Student: What is the target, and where does the binder meet it?

Tutor: It is a ribbon-helix-helix domain-containing protein from Planctomycetaceae. The site is mostly helical, mixing aromatic and aliphatic side chains with charged ones.

Student: Here is the target sequence: MPQNTLNQYRDDNTREIDLADGSKRSVRMTPLLWEKLEFLQIVEGVTTAELATYALEEMTLQDVTFDRAFRGVVAHLANRWT

The binder is a nanobody, which starts as: QVQLQESGGGLVQTGGSLRLSCKASGRPTQSNNVAWSRQAPGKQREFVASIKQFYGPEYYSGSVKGRFTVSRDNAKETVYLQMNDLKPEDSAVYYCAAMGEFQQTRWWAHVVYWGRGTQVTVSS

Folding the sequences together gives this model.
């Protein structure tokens, strides 16, 4: 496991999100990305379940972790508004 | 396909007011949200304000909160941005934006449609 990544992240950056099947999943993101997620929920009316579905597809297609995929989905969609 | 047309920009003195309009055509009633963004020369485009549905919540960036008000007239398919207490830092091209009807299933292909912009210049 890369130790440098863990040493640079604050522990309060991990929060649970709801998935489409009713389960929950922990996701680590920066405060800025959590802000972008809230922005998307407000502006587009999307849910974390919908965004997580996109991330699960990206995991398979790109062979990346869920967290990396979810961060990418949030950033891409939010940045369309700026 | 959504088409957006901004109007109401111009030259105004510091402390003044302007009201921008964003008229949407195509399928604007399917869109839940219209947003305003702005871009000054040499700067990144930044979010200004948005409004969700006819009676839904408005959202404002910190730089304009308390000075700007976004509103919607659904009968005219028009969204307004009332800008009060204008400052030179508010000078920019202002764009309205909306999501069009989604025909695609791929999440990365969902696009935001932008208007052509209207210039706001605030003099000292």
């Amino acid at each position: 496991m890369p130790q440098n990544t863990l040493n640079q992240y604050r522990d309060d950056n991990t929060r649970e999100i709801d998935l489409a099947d009713g389960s929950k999943r922990s996701v680590r993101m920066t405060p800025l990305l959590w802000e972008k997620l809230e922005f998307l929920q407000i502006v587009e009316g999307v849910t974390t379940a919908e965004l997580a579905t996109y991330a699960l597809e990206e995991m398979t297609l790109q062979d990346v972790t869920f967290d990396r995929a979810f961060r990418g989905v949030v950033a891409h969609l939010a940045n369309r508004w700026t | 396909q959504v088409q957006l047309q901004e109007s109401g920009g111009g030259l105004v003195q510091t402390g003044g007011s302007l009201r921008l309009s964003c008229k949407a055509s195509g399928r604007p009633t399917q869109s839940n949200n219209v947003a305003w963004s702005r871009q000054a020369p040499g700067k990144q485009r930044e979010f200004v304000a948005s409004i969700k549905q006819f009676y839904g919540p408005e959202y404002y960036s910190g730089s304009v909160k308390g000075r700007f008000t976004v509103s919607r007239d659904n009968a005219k398919e028009t969204v307004y941005l009332q800008m009060n207490d204008l400052k030179p830092e508010d000078s920019a091209v202002y764009y309205c934006a909306a999501m069009g009807e989604f025909q695609q299933t791929r999440w990365w292909a969902h696009v935001v449609y932008w208007g052509r912009g209207t210039q706001v210049t605030v003099s000292s």

How do they fit together?

Tutor: All structures and binding effects here are inferred by computation, not measured. Numbering runs sequentially along each chain, without an antibody scheme. The binder's Asn33, Phe47 and Tyr59 meet target Val43, Phe39 and Ile42, respectively. Its CDR3 loop spans a surface that includes target Tyr54, His76, Arg80 and Trp81.

Student: The first round makes Asn33Asp and Tyr59Gly in the binder. What happens?

Tutor: The pair is predicted to impair binding. Asn33, in CDR1, rests against target Val43 and hydrogen-bonds to its backbone, while Tyr59, in CDR2, covers target Ile42. The variant has no reliable pose, but aspartate lacks asparagine's hydrogen-bond donor and glycine has no side chain, so either could contribute.

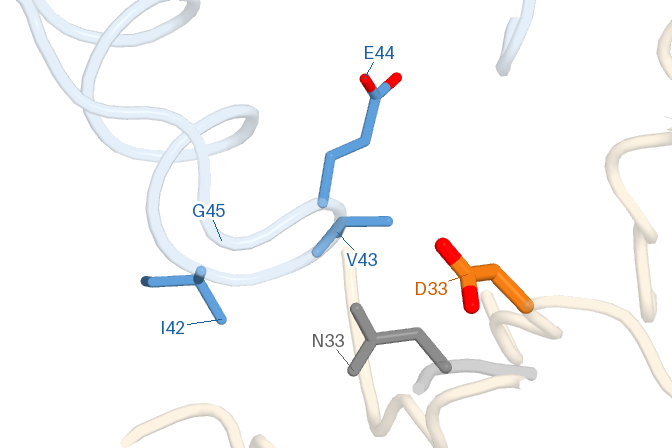
Asn33Asp near target Ile42, Val43 and Glu44, with the old side chain gray, the new one orange and target residues blue. Throughout, dashed lines are the polar contacts of just the one model drawn; the text counts only contacts that most of the models share.

Student: What about Trp107Tyr?

Tutor: It is predicted to destabilize the complex. This CDR3 tryptophan lies against target Tyr54, Glu58, Val73, His76 and Leu77, and hydrogen-bonds to Glu58. The new contacts are uncertain, though tyrosine's smaller ring probably cannot cover so broad a patch.

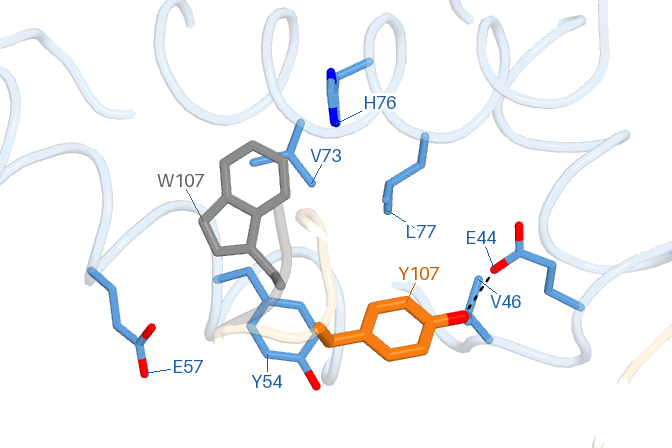
Trp107Tyr with target Tyr54, Val73, His76 and Leu77.

Student: And Tyr59Arg with Trp107Asp?

Tutor: These are predicted to impair binding severely, leaving no trustworthy pose. The rings that cover target Ile42 and the Val73 and Leu77 patch both give way to charged groups, which are presumably costly to bury against nonpolar surfaces.

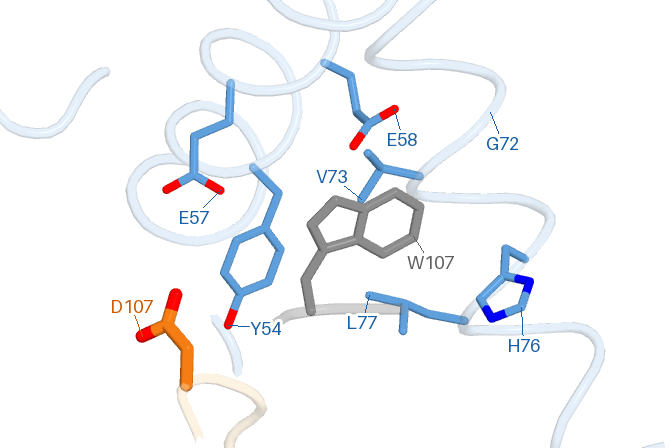
Trp107Asp, overlaid on the parent's pose, with target Tyr54, Glu58, Val73 and Leu77.

Student: How do Trp107Glu and Val112Met fare?

Tutor: Together they are predicted to destabilize the complex. In the parent sequence, Val112 of CDR3 sits against target Arg80 and Trp81. The variant cannot be placed with confidence. Losing the tryptophan ring could be explanation enough, so methionine's own effect is unknown.

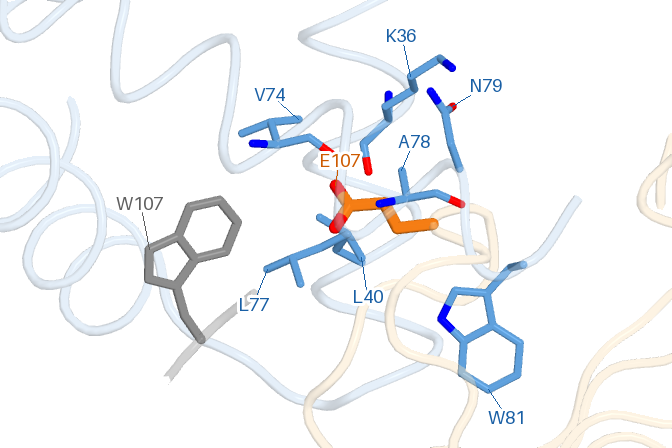
Trp107Glu, overlaid on the parent's pose, with target Leu40, Val74, Leu77 and Trp81.

Student: What if Trp107Tyr comes with Val112Leu?

Tutor: That is predicted to impair binding, again without a dependable pose. Leucine keeps a hydrophobic side chain at the position facing target Trp81, but evidently does not make up for replacing Trp107.

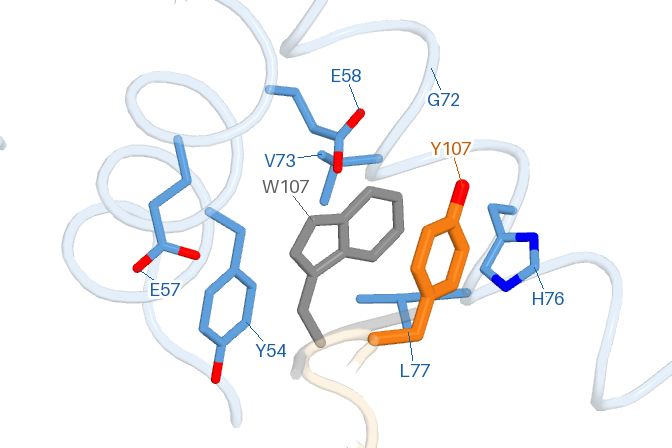
Trp107Tyr with target Tyr54, Glu58, His76 and Leu77.

Student: The next round pairs Asn33Ala with Val111Thr.

Tutor: Predicted binding is about the same, and the parent sequence stays. Ala33 still touches target Val43 but loses the backbone hydrogen bond, suggesting that bond is dispensable here. Val111, in CDR3, only grazes target Arg80, and threonine makes no lasting contact.

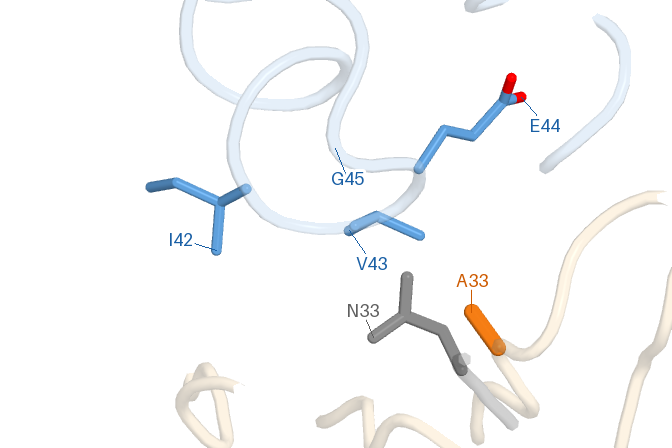
Asn33Ala with target Ile42, Val43 and Glu44.

Student: What comes of Asn33Asp plus Val112Tyr?

Tutor: The combination is predicted to destabilize the complex, and its pose is unresolved. Aspartate may be repelled by target Glu44, and tyrosine may be too bulky for valine's place beside Arg80 and Trp81. The effects cannot be separated.

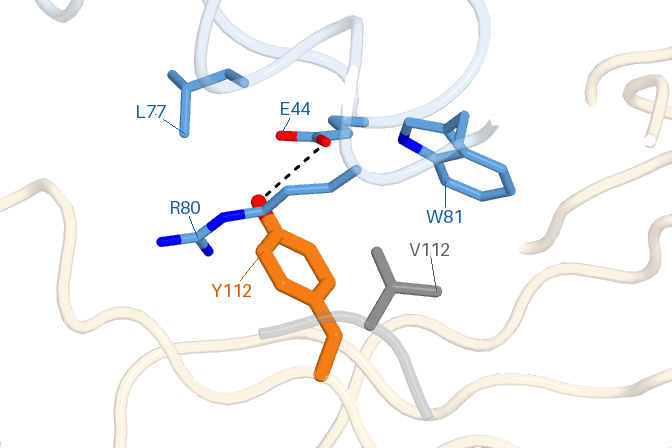
Val112Tyr with target Glu44, Leu77, Arg80 and Trp81.

Student: And Lys52Arg with Tyr59Phe, both in CDR2?

Tutor: They leave predicted binding essentially unchanged and are not kept. Lys52 skims target Gln41, Ile42 and Gly45, whereas arginine leans on Val43. Phe59 covers target Ile42 as tyrosine does, so the ring seems to matter more than the hydroxyl.

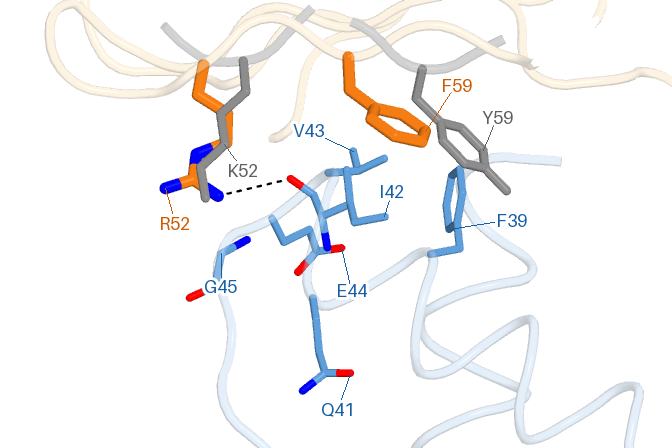
Lys52Arg and Tyr59Phe with target Phe39, Gln41, Ile42 and Val43.

Student: What do Ser50Asn and Lys52Ile do?

Tutor: The complex is predicted to be about as stable as before, so neither is carried forward. Ser50, in CDR2, hardly reaches target Val43, while asparagine rests on it and hydrogen-bonds to its backbone. Ile52 only brushes target Ile42, Val43 and Gly45. The added bond brings no evident net gain, perhaps because it replaces bonds to water.

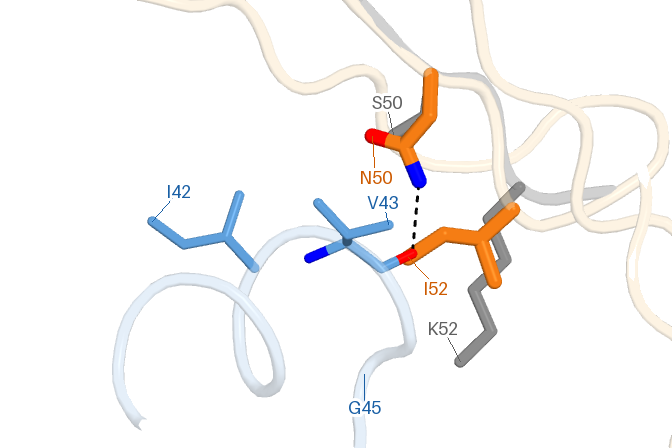
Ser50Asn and Lys52Ile, with the old binder overlaid on the new pose, near target Ile42, Val43 and Gly45.

Student: How about Lys52Leu with His110Arg?

Tutor: This pair is predicted to improve binding and becomes the parent sequence. Where lysine makes only glancing contact, Leu52 settles against target Ile42 and Val43, a good hydrophobic match. Arg110, in CDR3, keeps histidine's backbone hydrogen bond to target Arg80 and adds a hydrogen bond to Tyr54. Elsewhere, binder Asn33 gains a bond to the backbone of target Glu44, and binder Trp107 loses its bond to Glu58. Either mutation, or both, could supply the benefit.

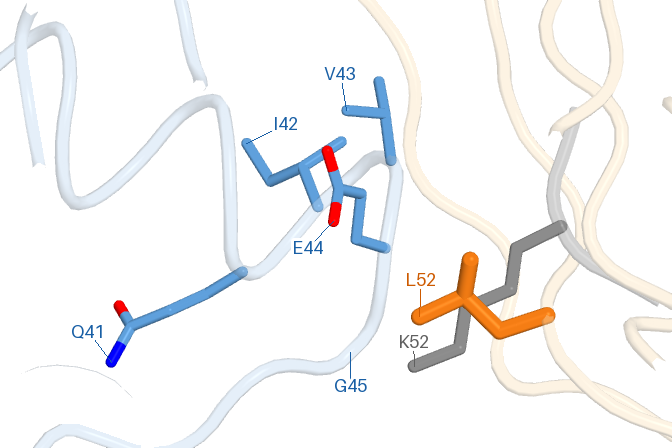
Lys52Leu with target Gln41, Ile42, Val43 and Gly45.

Student: On that parent sequence, what does Asn33Tyr do?

Tutor: It is predicted to destabilize the complex greatly. Tyrosine keeps the bond to the backbone of target Glu44 and presses against Val43 and Glu44, but the binder shifts. Its Leu52 leaves target Ile42 and Val43, and its Ser50 loses a hydrogen bond to the Ile42 backbone. Binder Trp107 picks up target Val46, Glu50 and Leu51, apparently without compensating. The large ring may lever CDR2 away.

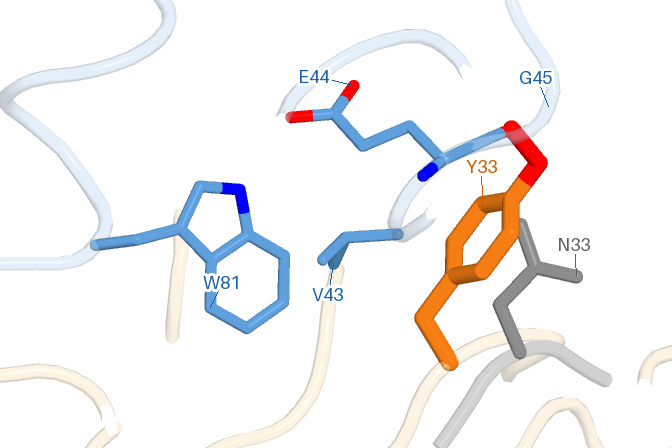
Asn33Tyr with target Val43, Glu44, Gly45 and Trp81.

Student: And Met99Ala, in CDR3?

Tutor: That mutation is predicted to stabilize the complex, and it joins Lys52Leu and His110Arg in the parent sequence. Methionine touches target Glu44, Arg80 and Trp81, while alanine touches only Glu44. The contacts alone do not explain the gain. Possibly the long, flexible side chain crowds this spot, and a methyl group lets the surfaces seat more comfortably.

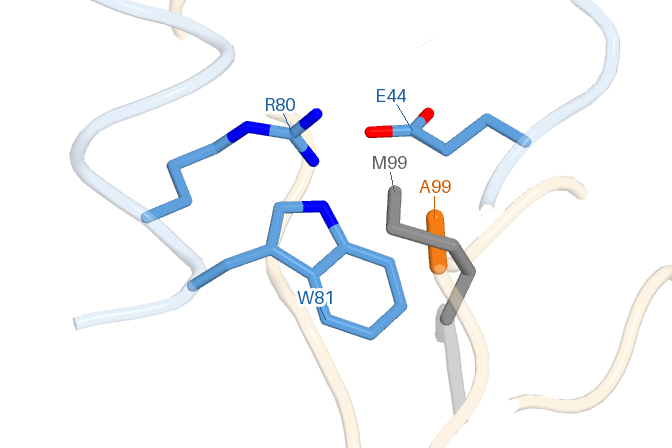
Met99Ala with target Glu44, Arg80 and Trp81.

Student: What happens with Val112Leu by itself?

Tutor: It is predicted to impair binding sharply. Leucine still meets target Arg80 and Trp81, and binder Trp107 regains its bond to Glu58. However, binder Ala35 loses target Val43, and binder Phe47 and Ser50 lose their packing against Ile42. The extra carbon may nudge the nanobody enough to loosen another part of the interface.

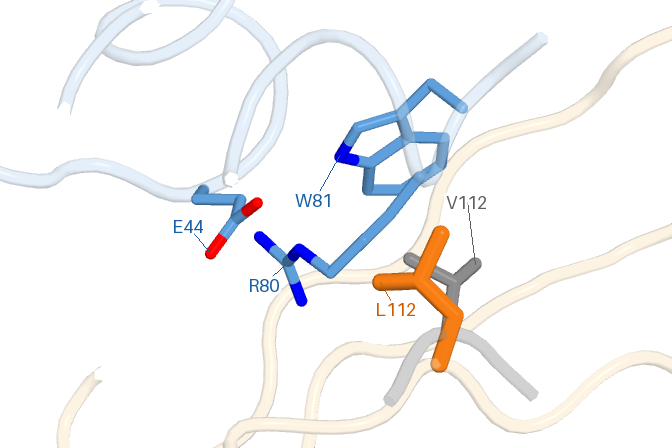
Val112Leu with target Glu44, Arg80 and Trp81.

Student: The next round combines Leu52Phe and Trp108Val.

Tutor: These are predicted to destabilize the complex considerably. Leu52 contacts target Val43, and phenylalanine extends to Glu44 and Gly45 too. In CDR3, Trp108 lies against target His76 and bonds to it through its own backbone, whereas valine loses both interactions and merely grazes Tyr54. Binder Arg106 gains a salt bridge to target Glu58, but binder Ala35 parts from Val43, and Ser50 from Ile42. Added bulk at 52, the missing ring at 108, or both may be responsible.

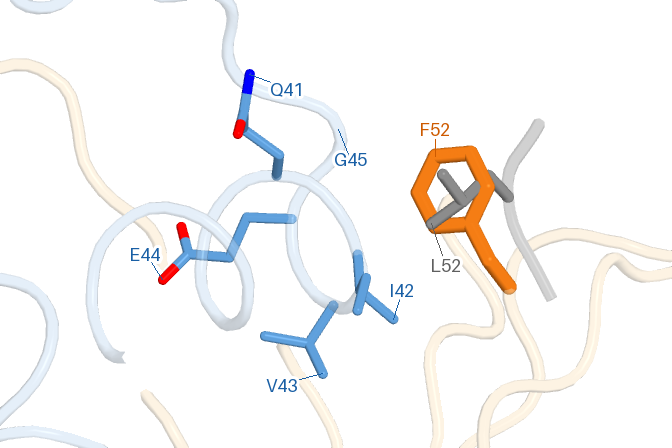
Leu52Phe with target Ile42, Val43, Glu44 and Gly45.

Student: What does Trp107Tyr do in the current parent sequence?

Tutor: Here it is predicted to impair binding severely, and no reliable pose emerges. In this parent, Trp107 covers target Tyr54, Glu58, Val73, His76 and Leu77 without the Glu58 hydrogen bond, which suggests that its broad ring surface is what tyrosine cannot replace.

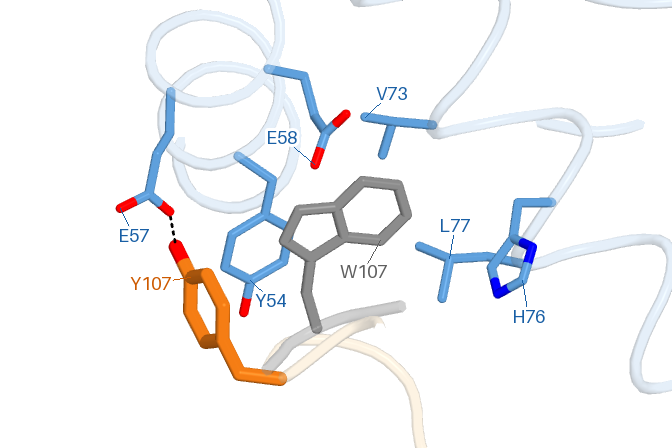
Trp107Tyr with target Tyr54, Glu58, Val73, His76 and Leu77.

Student: And Ala98Ile with Val112Thr?

Tutor: The pair is predicted to destabilize the complex. Position 98, in CDR3, scarcely reaches target Trp81 with either side chain. Thr112, shaped like valine, stays against target Arg80 and Trp81 and adds a hydrogen bond to the Arg80 backbone. Binder Trp107 regains its Glu58 bond, but binder Arg110 loses its backbone bond to Arg80. That exchange may be unfavorable, or isoleucine may disturb the loop's base.

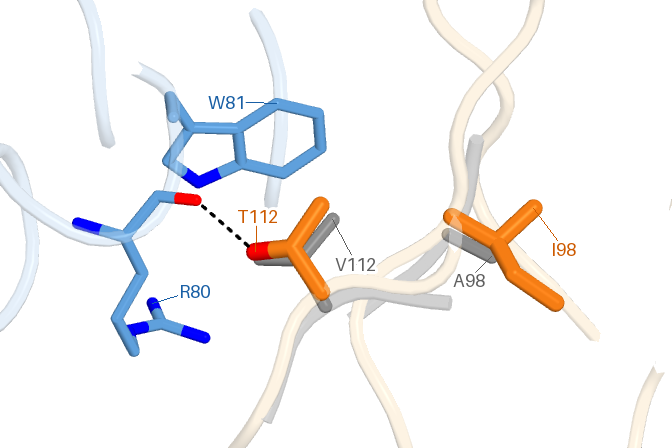
Ala98Ile and Val112Thr with target Arg80 and Trp81.

Student: What about Ala97Trp and Ala99Asn?

Tutor: They are predicted to impair binding greatly. These CDR3 alanines fit against target Trp81 and Glu44, respectively. The variant's placement is uncertain, but a bulky ring or a larger polar group plausibly finds too little room.

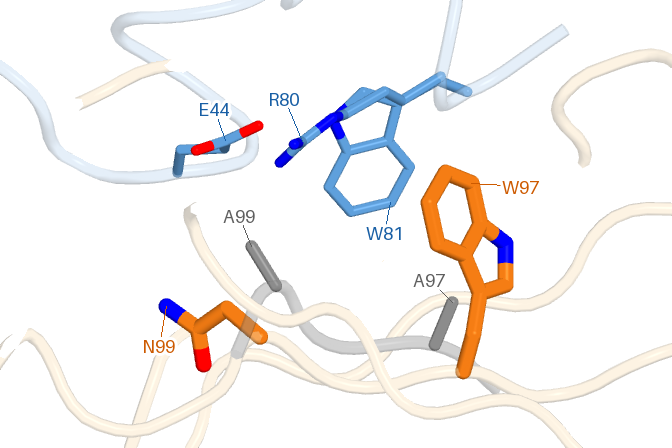
Ala97Trp and Ala99Asn with target Glu44, Arg80 and Trp81.

Student: Which design comes out best overall?

Tutor: The one carrying Lys52Leu, Met99Ala and His110Arg. It is predicted to bind far better than the starting design, with moderate confidence in the modelled interface. Its sequence is: QVQLQESGGGLVQTGGSLRLSCKASGRPTQSNNVAWSRQAPGKQREFVASILQFYGPEYYSGSVKGRFTVSRDNAKETVYLQMNDLKPEDSAVYYCAAAGEFQQTRWWARVVYWGRGTQVTVSS

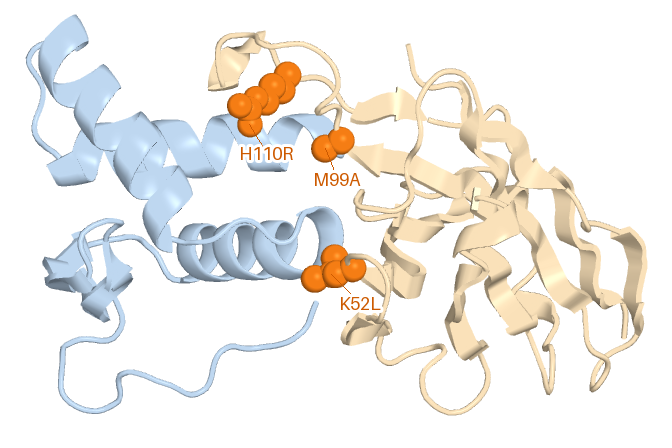
The final complex, with the target pale blue, the binder pale orange and the side chains of Leu52, Ala99 and Arg110 as orange spheres.

Student: So what does this target want from a binder?

Tutor: The predictions favor tryptophan at binder position 107, spread across target Tyr54, Val73, His76 and Leu77, with binder Trp108 also holding His76. Around target Trp81, they favor compact nonpolar binder residues, Ala35, Ala97 and Val112, alongside framework Trp114. Nearby, alanine is preferred to methionine at 99, facing target Glu44.

The target's Phe39, Ile42 and Val43 patch suits the binder's hydrophobic Phe47, Leu52 and an aromatic ring at 59, while the small polar Ser50 and Asn33 bond to the target backbone. Binder Arg110 holds target Arg80 through a backbone bond and, in the final model, forms a salt bridge with Glu50, though its benefit is seen only together with Leu52.

The predictions argue against replacing Trp107, placing a bulky ring at 33 or enlarging Val112. They also disfavor new contacts that come at the cost of the grip on target Ile42 and Val43.